Student: A tyrosine sits among the valines, alanines and charged residues of this helical site. The target is a four helix bundle protein from the Terrabacteria group, and the binder is a nanobody.

Target sequence: MSDFRKLEVWQLARRLVADLYVITEGWPRSERYGLASQIQRAGVSIAANVAEGSGRKADGDFRRFVDFALGSASEVECLLILAGDLNLSHTAELETGIEDVRRVRRMLIGLRRSL

Starting nanobody: QVQLQESGGGLVQSGGSLRLSCAASRNVLDFIVIGWYRQAPGNQRELVASIYINGTLKYVDSVKGRFTISRDIAENTVYLQMNSLNPEDTAVYYCKGLILEGGGEQHYWGKGTQVTVSS

Structure prediction before any mutation:
């Protein structure tokens, strides 16, 4: 049984979640109904799906959860772009978050291929 | 069984200083964020300061320039240095940690330490 803590992609997803919390913490809660929460939840879902899949015995089950994680990574990127459209954060901070989620996506694709 | 234990609270006169400690029962770098929260009588608990695993520090506006959050990795402890205290800082101060585990987010709270600032 794989220990998800040993998966590089899980460690990278954990750092992405921290970055997403940093990005969204300064946002006016009253002005951005749920967007900060949506970004945070989508980020956590990446890590959670990798961890859940790694506990499965069959590679096909693991691959399915990696696909869920890929969907969540796309959601994070989409929502960060929207945050930029709404001027919620400094452009450089959002670009760093987008680069981070793209790096996670690349690792998820590699993991998926190995299954 | 993650535990967070606050200490360092007490009574202090306006303009004074206190340093709060939050001792963690596991490596402080296991937490993606550790934060200090406070709750005054009759109010909701509010965030005061946070330190993220990557070293980023965040503060609520009312404490910027007066409070400093820091981390001692060797001691597994997070500190809140509180300077230029005023009576509005009177509250129970709580330490909260967030760990990302296989089941998602796990949130841990300390029991709190009382800070009382007299005029």
């Amino acid at each position: 049984m794989s220990d998800f803590r040993k998966l590089e992609v899980w460690q990278l997803a954990r750092r992405l979640v921290a970055d997403l919390y940093v990005i969204t913490e300064g946002w006016p809660r009253s002005e951005r109904y749920g967007l900060a929460s949506q970004i945070q939840r989508a980020g956590v879902s990446i890590a959670a799906n990798v961890a859940e899949g790694s506990g499965r015995k069959a590679d096909g089950d693991f691959r399915r959860f990696v696909d869920f994680a890929l969907g969540s990574a796309s959601e994070v990127e989409c929502l960060l772009i929207l945050a930029g459209d709404l001027n919620l954060s400094h452009t450089a901070e959002l670009e760093t978050g987008i680069e981070d989620v793209r790096r996670v996506r690349r690792m998820l694709i590699g993991l998926r291929r190995s299954l | 069984q993650v535990q967070l234990q606050e200490s360092g609270g007490g009574l202090v006169q306006s303009g004074g200083s206190l340093r709060l400690s939050c001792a963690a029962s596991r490596n402080v770098l296991d937490f993606i964020v550790i934060g200090w929260y406070r709750q005054a009588p009759g109010n909701q608990r509010e965030l005061v300061a946070s330190i993220y695993i990557n070293g980023t520090l965040k503060y609520v506006d009312s404490v910027k320039g007066r409070f400093t959050i820091s981390r001692d990795i060797a001691e597994n402890t997070v500190y809140l240095q509180m300077n230029s205290l005023n009576p509005e800082d009177t509250a129970v101060y709580y330490c909260k940690g967030l760990i990302l585990e296989g089941g998602g987010e796990q949130h841990y709270w300390g029991k709190g330490t009382q800070v009382t600032v007299s005029s």

How do the two meet?

Tutor: That tyrosine, the target's Tyr21, touches the binder's Tyr52 in the CDR2 loop and Leu98 and Glu105 in CDR3, while CDR1 lies against the target's Arg14. Numbering runs sequentially along each chain, with no antibody scheme. All the structures and binding effects we discuss are computed, not measured at a bench.

Student: What happens when the binder's threonine 56 goes to phenylalanine?

Tutor: Predicted affinity falls, so the start remains the running best. Thr56 in CDR2 rests against the target's Val22, and with phenylalanine there is no reliable bound arrangement. The ring may be too large for that spot.

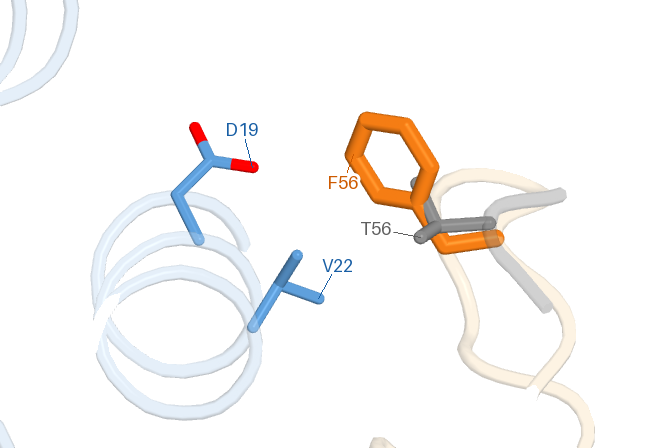
Threonine 56 to phenylalanine near the target's Asp19 and Val22, with the old side chain gray, the new one orange and target residues blue. Each close-up shows one of several predicted models, with close polar atoms joined by dashes; the description keeps to bonds found in a majority of the models.

Student: How about leucine 98 to methionine with glycine 102 to alanine?

Tutor: The pair is predicted to be helpful and becomes the running best. In CDR3, Met98 keeps leucine's contact with the target's Tyr21. Ala102, like glycine, only grazes the target's Phe4, Ala48 and Ala51, and now Glu52 too. The binder's Ile32 also gains contact with the target's Ala18. Flexible methionine may fit better, or alanine may steady the loop, but their effects cannot be separated.

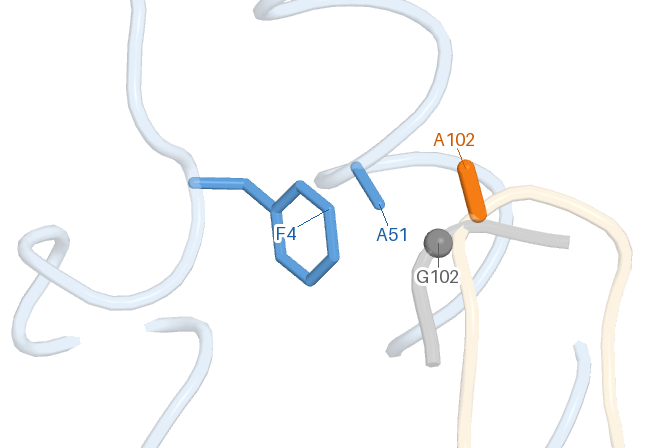
Glycine 102 to alanine, with the target's Phe4 and Ala51.

Student: And tyrosine 52 to phenylalanine with glutamate 105 to phenylalanine?

Tutor: That design is computed to be strongly unfavorable. Tyr52 hydrogen bonds to the target's Glu25, and Glu105 to the target's Tyr21. Phenylalanine can make neither bond, and the nanobody can no longer be placed with confidence. Either loss could be responsible.

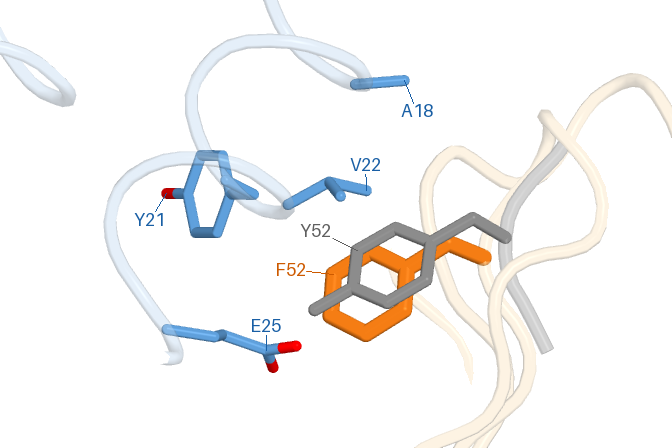
Tyrosine 52 to phenylalanine, with the target's Ala18, Tyr21, Val22 and Glu25.

Student: What does glutamate 105 to phenylalanine do alone?

Tutor: Predicted affinity falls sharply, so this swap does damage by itself. Glu105 lies against the target's Val44 as well as bonding to its Tyr21. No dependable complex emerges with the ring, but I infer that the tyrosine's hydroxyl favors a polar partner.

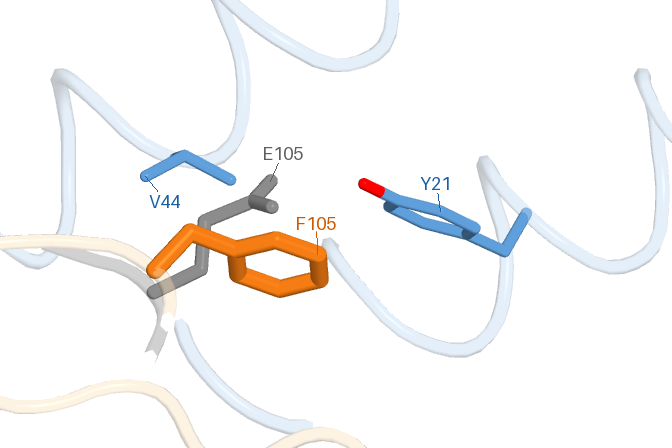
Glutamate 105 to phenylalanine, with the target's Tyr21 and Val44.

Student: What about leucine 100 to proline?

Tutor: It is predicted to be harmful. Leu100 in CDR3 reaches the target's Arg14, Val17 and Val44, whereas proline meets only its Ala47. The binder's Ala102 settles against the target's Glu52, apparently too little compensation. Proline probably leaves this hydrophobic patch underfilled, and it also constrains the backbone.

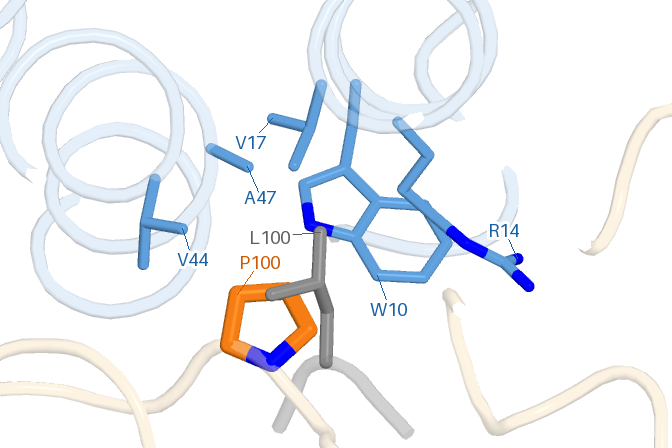
Leucine 100 to proline, with the target's Trp10, Arg14, Val17, Val44 and Ala47.

Student: How does asparagine 54 to aspartate fare?

Tutor: The swap is computed to be very unfavorable. Asn54 in CDR2 hydrogen bonds to the target's Asp19, and the new design has no trustworthy pose. Aspartate has nearly the same shape, but replaces a hydrogen bond donor with a negative charge, which the target's acid probably repels.

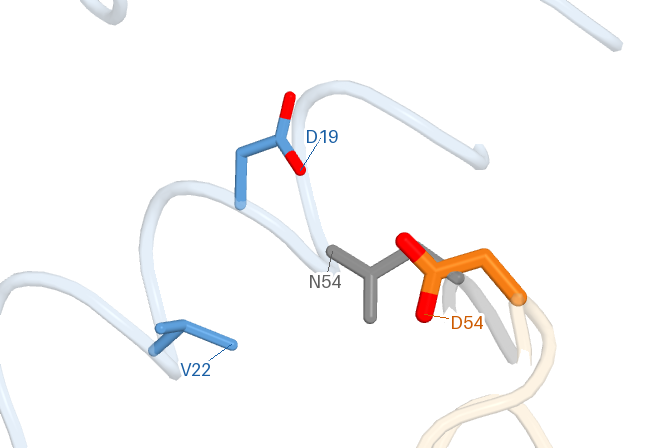
Asparagine 54 to aspartate, with the target's Asp19 and Val22.

Student: And valine 33 to glutamate with methionine 98 back to leucine?

Tutor: Together they are predicted to be very harmful. Val33 in CDR1 has no steady target contact, Met98 lies on the target's Tyr21, and after the swaps the binding geometry is uncertain. Since the start holds its pose with leucine, I suspect the new charge disturbs the nanobody's own structure, though glutamate is not tested alone.

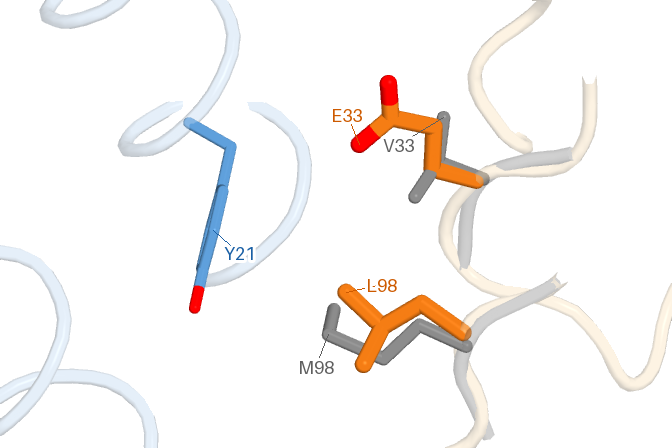
Valine 33 to glutamate and methionine 98 to leucine, laid onto the earlier design's pose, with the target's Tyr21.

Student: What comes of leucine 100 to isoleucine with glutamate 105 to phenylalanine?

Tutor: Predicted affinity falls. Phe105 still touches the target's Val44 but loses the bond to its Tyr21. Ile100 keeps the target's Val17 and trades its Arg14 and Val44 for Ala47, while the binder's Ala102 gains the target's Ala51. The fall is milder than with Phe105 alone, suggesting that isoleucine offsets some of the cost.

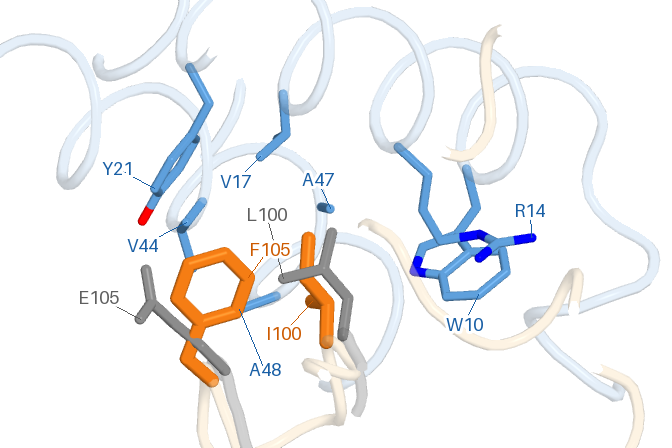
Leucine 100 to isoleucine and glutamate 105 to phenylalanine, with target residues including Val17, Tyr21, Val44 and Ala47.

Student: How about arginine 26 to valine with methionine 98 to isoleucine?

Tutor: This combination is computed to be unfavorable. Val26 in CDR1 removes a positive charge near the target's Arg5 but makes no lasting contact. Ile98 still meets the target's Tyr21. The binder's Ala102 gains the target's Phe4, while its own Ile32 loses the target's Ala18. Any relief from repulsion seems outweighed, though neither swap can be singled out.

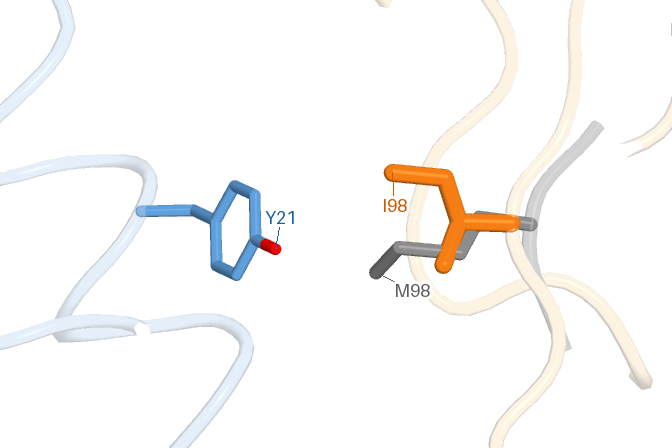
Methionine 98 to isoleucine, with the target's Tyr21.

Student: What about alanine 102 to serine?

Tutor: It is predicted to be harmless, with no gain, so alanine stays. Serine rests on the target's Phe4, which alanine only brushes, but that closer contact seems to add little.

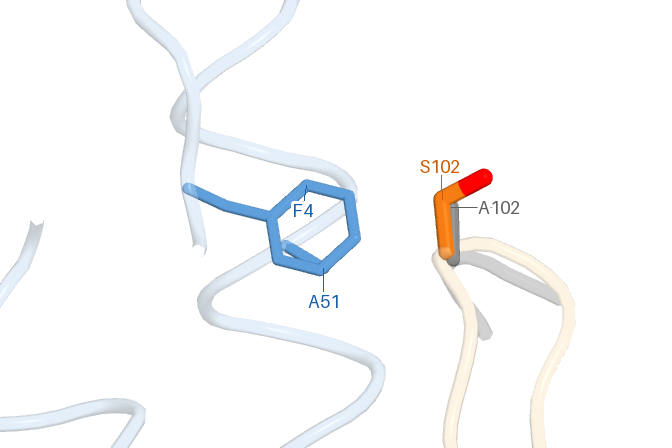
Alanine 102 to serine, with the target's Phe4 and Ala51.

Student: And isoleucine 32 to valine with glutamate 101 to aspartate?

Tutor: Predicted affinity rises, and both swaps join the running best. Val32 in CDR1 keeps isoleucine's contacts with the target's Arg14 and Ala18. Asp101 in CDR3 gives up a salt bridge to the target's Arg5 and merely skims its Phe4 and Ala48, while the binder's Ala102 closes onto the target's Ala51. Shorter side chains may let the loops sit better, but the contacts do not clearly explain the gain.

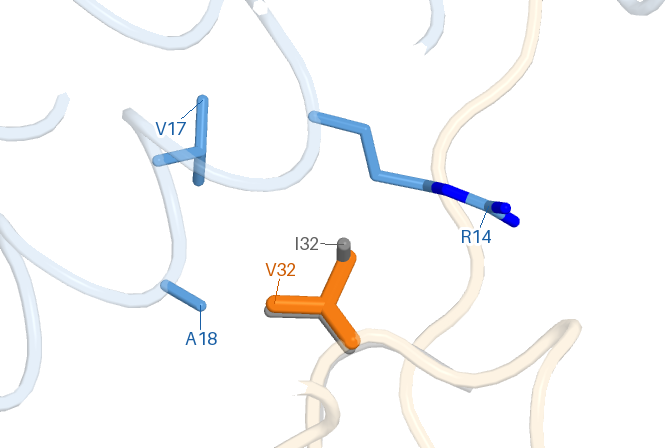
Isoleucine 32 to valine, with the target's Arg14, Val17 and Ala18.

Student: What does alanine 102 to serine do in this design?

Tutor: Predicted affinity holds about level, and the running best is unchanged. Either side chain lies against the target's Ala51, so the hydroxyl brings no evident benefit.

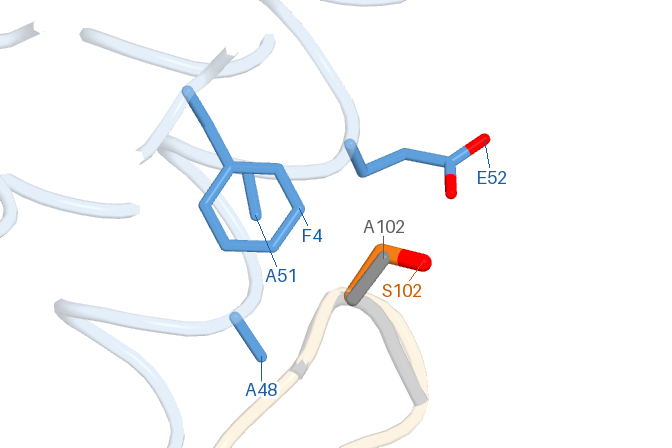
Alanine 102 to serine, with the target's Phe4, Ala48, Ala51 and Glu52.

Student: How does tyrosine 52 to valine fare with glycine 104 to leucine?

Tutor: They are predicted to be very harmful, leaving no convincing pose. Tyr52 covers the target's Ala18, Tyr21 and Val22 and bonds to its Glu25, and valine lacks both the reach and the hydroxyl. Gly104 in CDR3 lightly touches the target's Val44 and Ala48, where leucine may not fit. Either or both could matter.

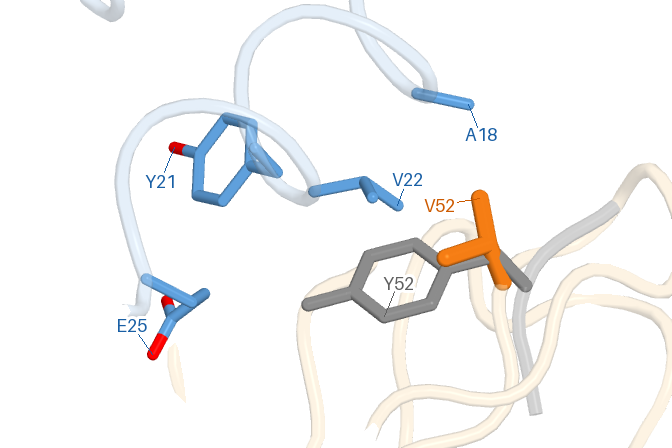
Tyrosine 52 to valine, with the target's Ala18, Tyr21, Val22 and Glu25.

Student: What about leucine 100 to isoleucine by itself?

Tutor: This swap is computed to be favorable, giving a new running best. Ile100 retains the target's Val17 and Val44 and lets go of its Arg14. The two side chains are equal in size, so branching closer to the backbone probably suits the space between those valines.

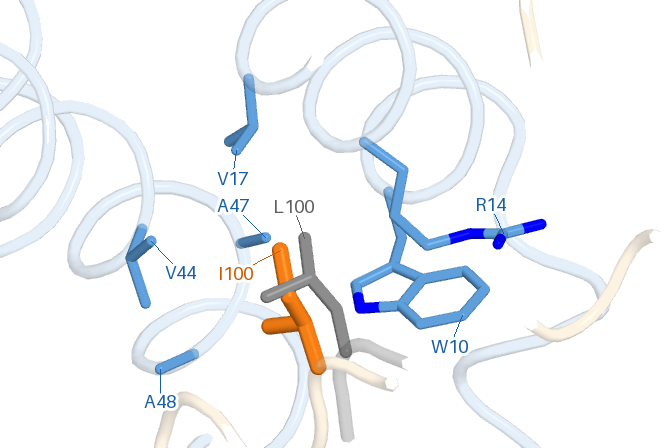
Leucine 100 to isoleucine, with target residues including Arg14, Val17 and Val44.

Student: And valine 32 back to isoleucine with methionine 98 to phenylalanine?

Tutor: With those, predicted affinity falls. Position 32 still meets the target's Arg14 and Ala18, position 98 still meets its Tyr21, and the binder's Ile100 even gains the target's Ala48. These contacts do not account for the decline, though added bulk at either position might.

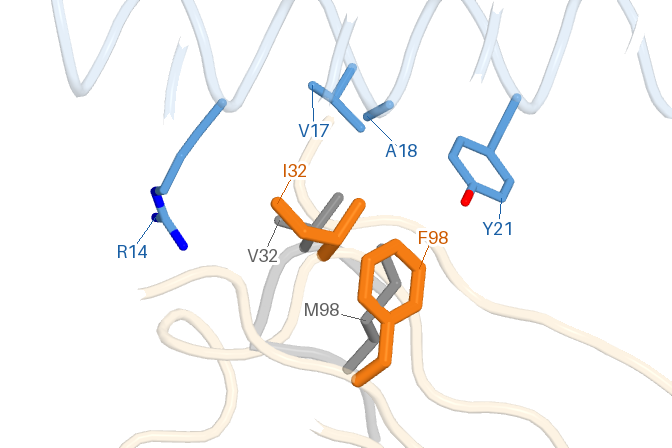
Valine 32 to isoleucine and methionine 98 to phenylalanine, with the target's Arg14, Val17, Ala18 and Tyr21.

Student: What comes of leucine 29 to tryptophan with valine 32 to glutamate?

Tutor: The result is computed to be strongly unfavorable. In CDR1, Leu29 bonds through its backbone to the target's Arg14, and Val32 rests on the target's Arg14 and Ala18. The new contacts cannot be read reliably. Tryptophan might displace the loop, or glutamate might bury a charge against the alanine.

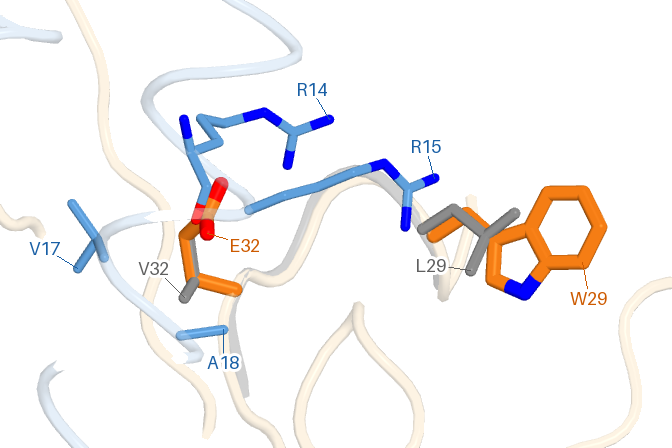
Leucine 29 to tryptophan and valine 32 to glutamate, laid onto the earlier design's pose, with the target's Arg14, Arg15, Val17 and Ala18.

Student: How about aspartate 101 to methionine?

Tutor: It is predicted to be harmless but no improvement, so aspartate stays. Asp101 skims the target's Phe4, Ala48 and Ala51, and methionine only the two alanines. The binder's Glu105 also slips off the target's Val44. Charge at position 101 appears dispensable.

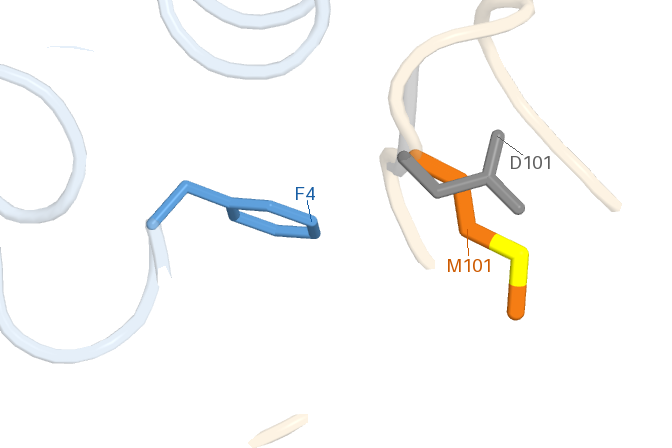
Aspartate 101 to methionine, with the target's Phe4.

Student: And alanine 102 to serine, now that the binder carries Ile100?

Tutor: It is computed to be about neutral and is not carried forward. Both residues sit against the target's Ala51 and Glu52, suggesting that either small side chain serves.

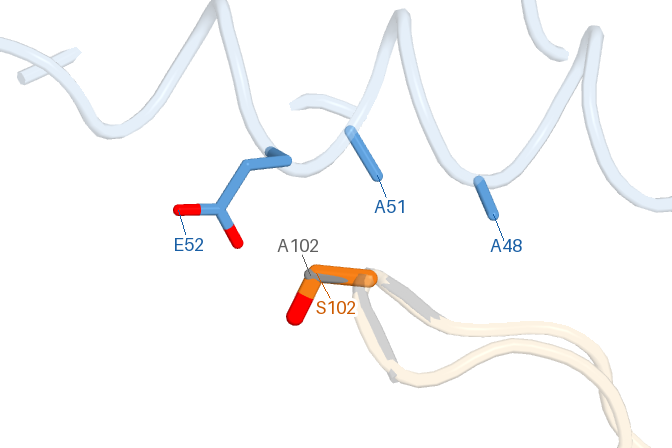
Alanine 102 to serine, with the target's Ala48, Ala51 and Glu52.

Student: Which design is best overall?

Tutor: The one combining isoleucine 32 to valine, leucine 98 to methionine, leucine 100 to isoleucine, glutamate 101 to aspartate and glycine 102 to alanine. Its predicted affinity is far above the start's, and its interface is modelled with confidence.

Final nanobody: QVQLQESGGGLVQSGGSLRLSCAASRNVLDFVVIGWYRQAPGNQRELVASIYINGTLKYVDSVKGRFTISRDIAENTVYLQMNSLNPEDTAVYYCKGMIIDAGGEQHYWGKGTQVTVSS

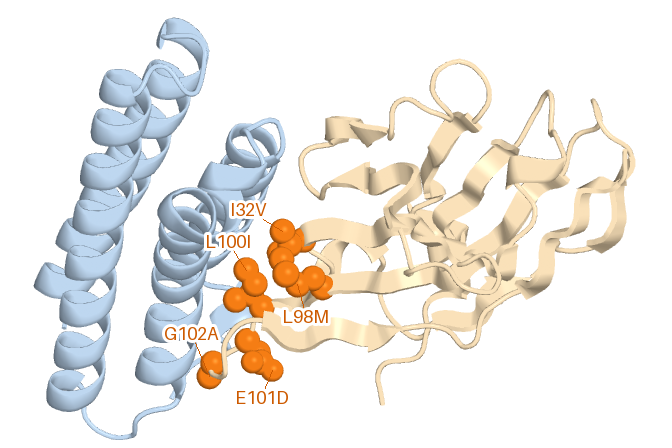
The whole final complex, with the target pale blue, the binder pale orange and side chains that differ from the start as orange spheres.

Student: So what does this target want from a binder?

Tutor: The predictions favor moderately sized hydrophobic side chains: Ile100 against the target's Val17 and Val44, Met98 on its Tyr21, and Val32 on its Arg14 and Ala18. Of those, only isoleucine shows its benefit in a single swap. Around them, the predictions favor keeping the binder's hydrogen bonds: Tyr52 to the target's Glu25, Asn54 to its Asp19, Glu105 to its Tyr21, and the CDR1 backbone to its Arg14. Binder position 101 accepts aspartate or methionine, and 102 alanine or serine.

They disfavor phenylalanine at binder positions 56 and 105, aspartate at 54 and proline at 100. Less certainly, because the swaps come in pairs, they also argue against shrinking Tyr52, adding bulk at 29, 98 or 104, and placing an acid at 32 or 33.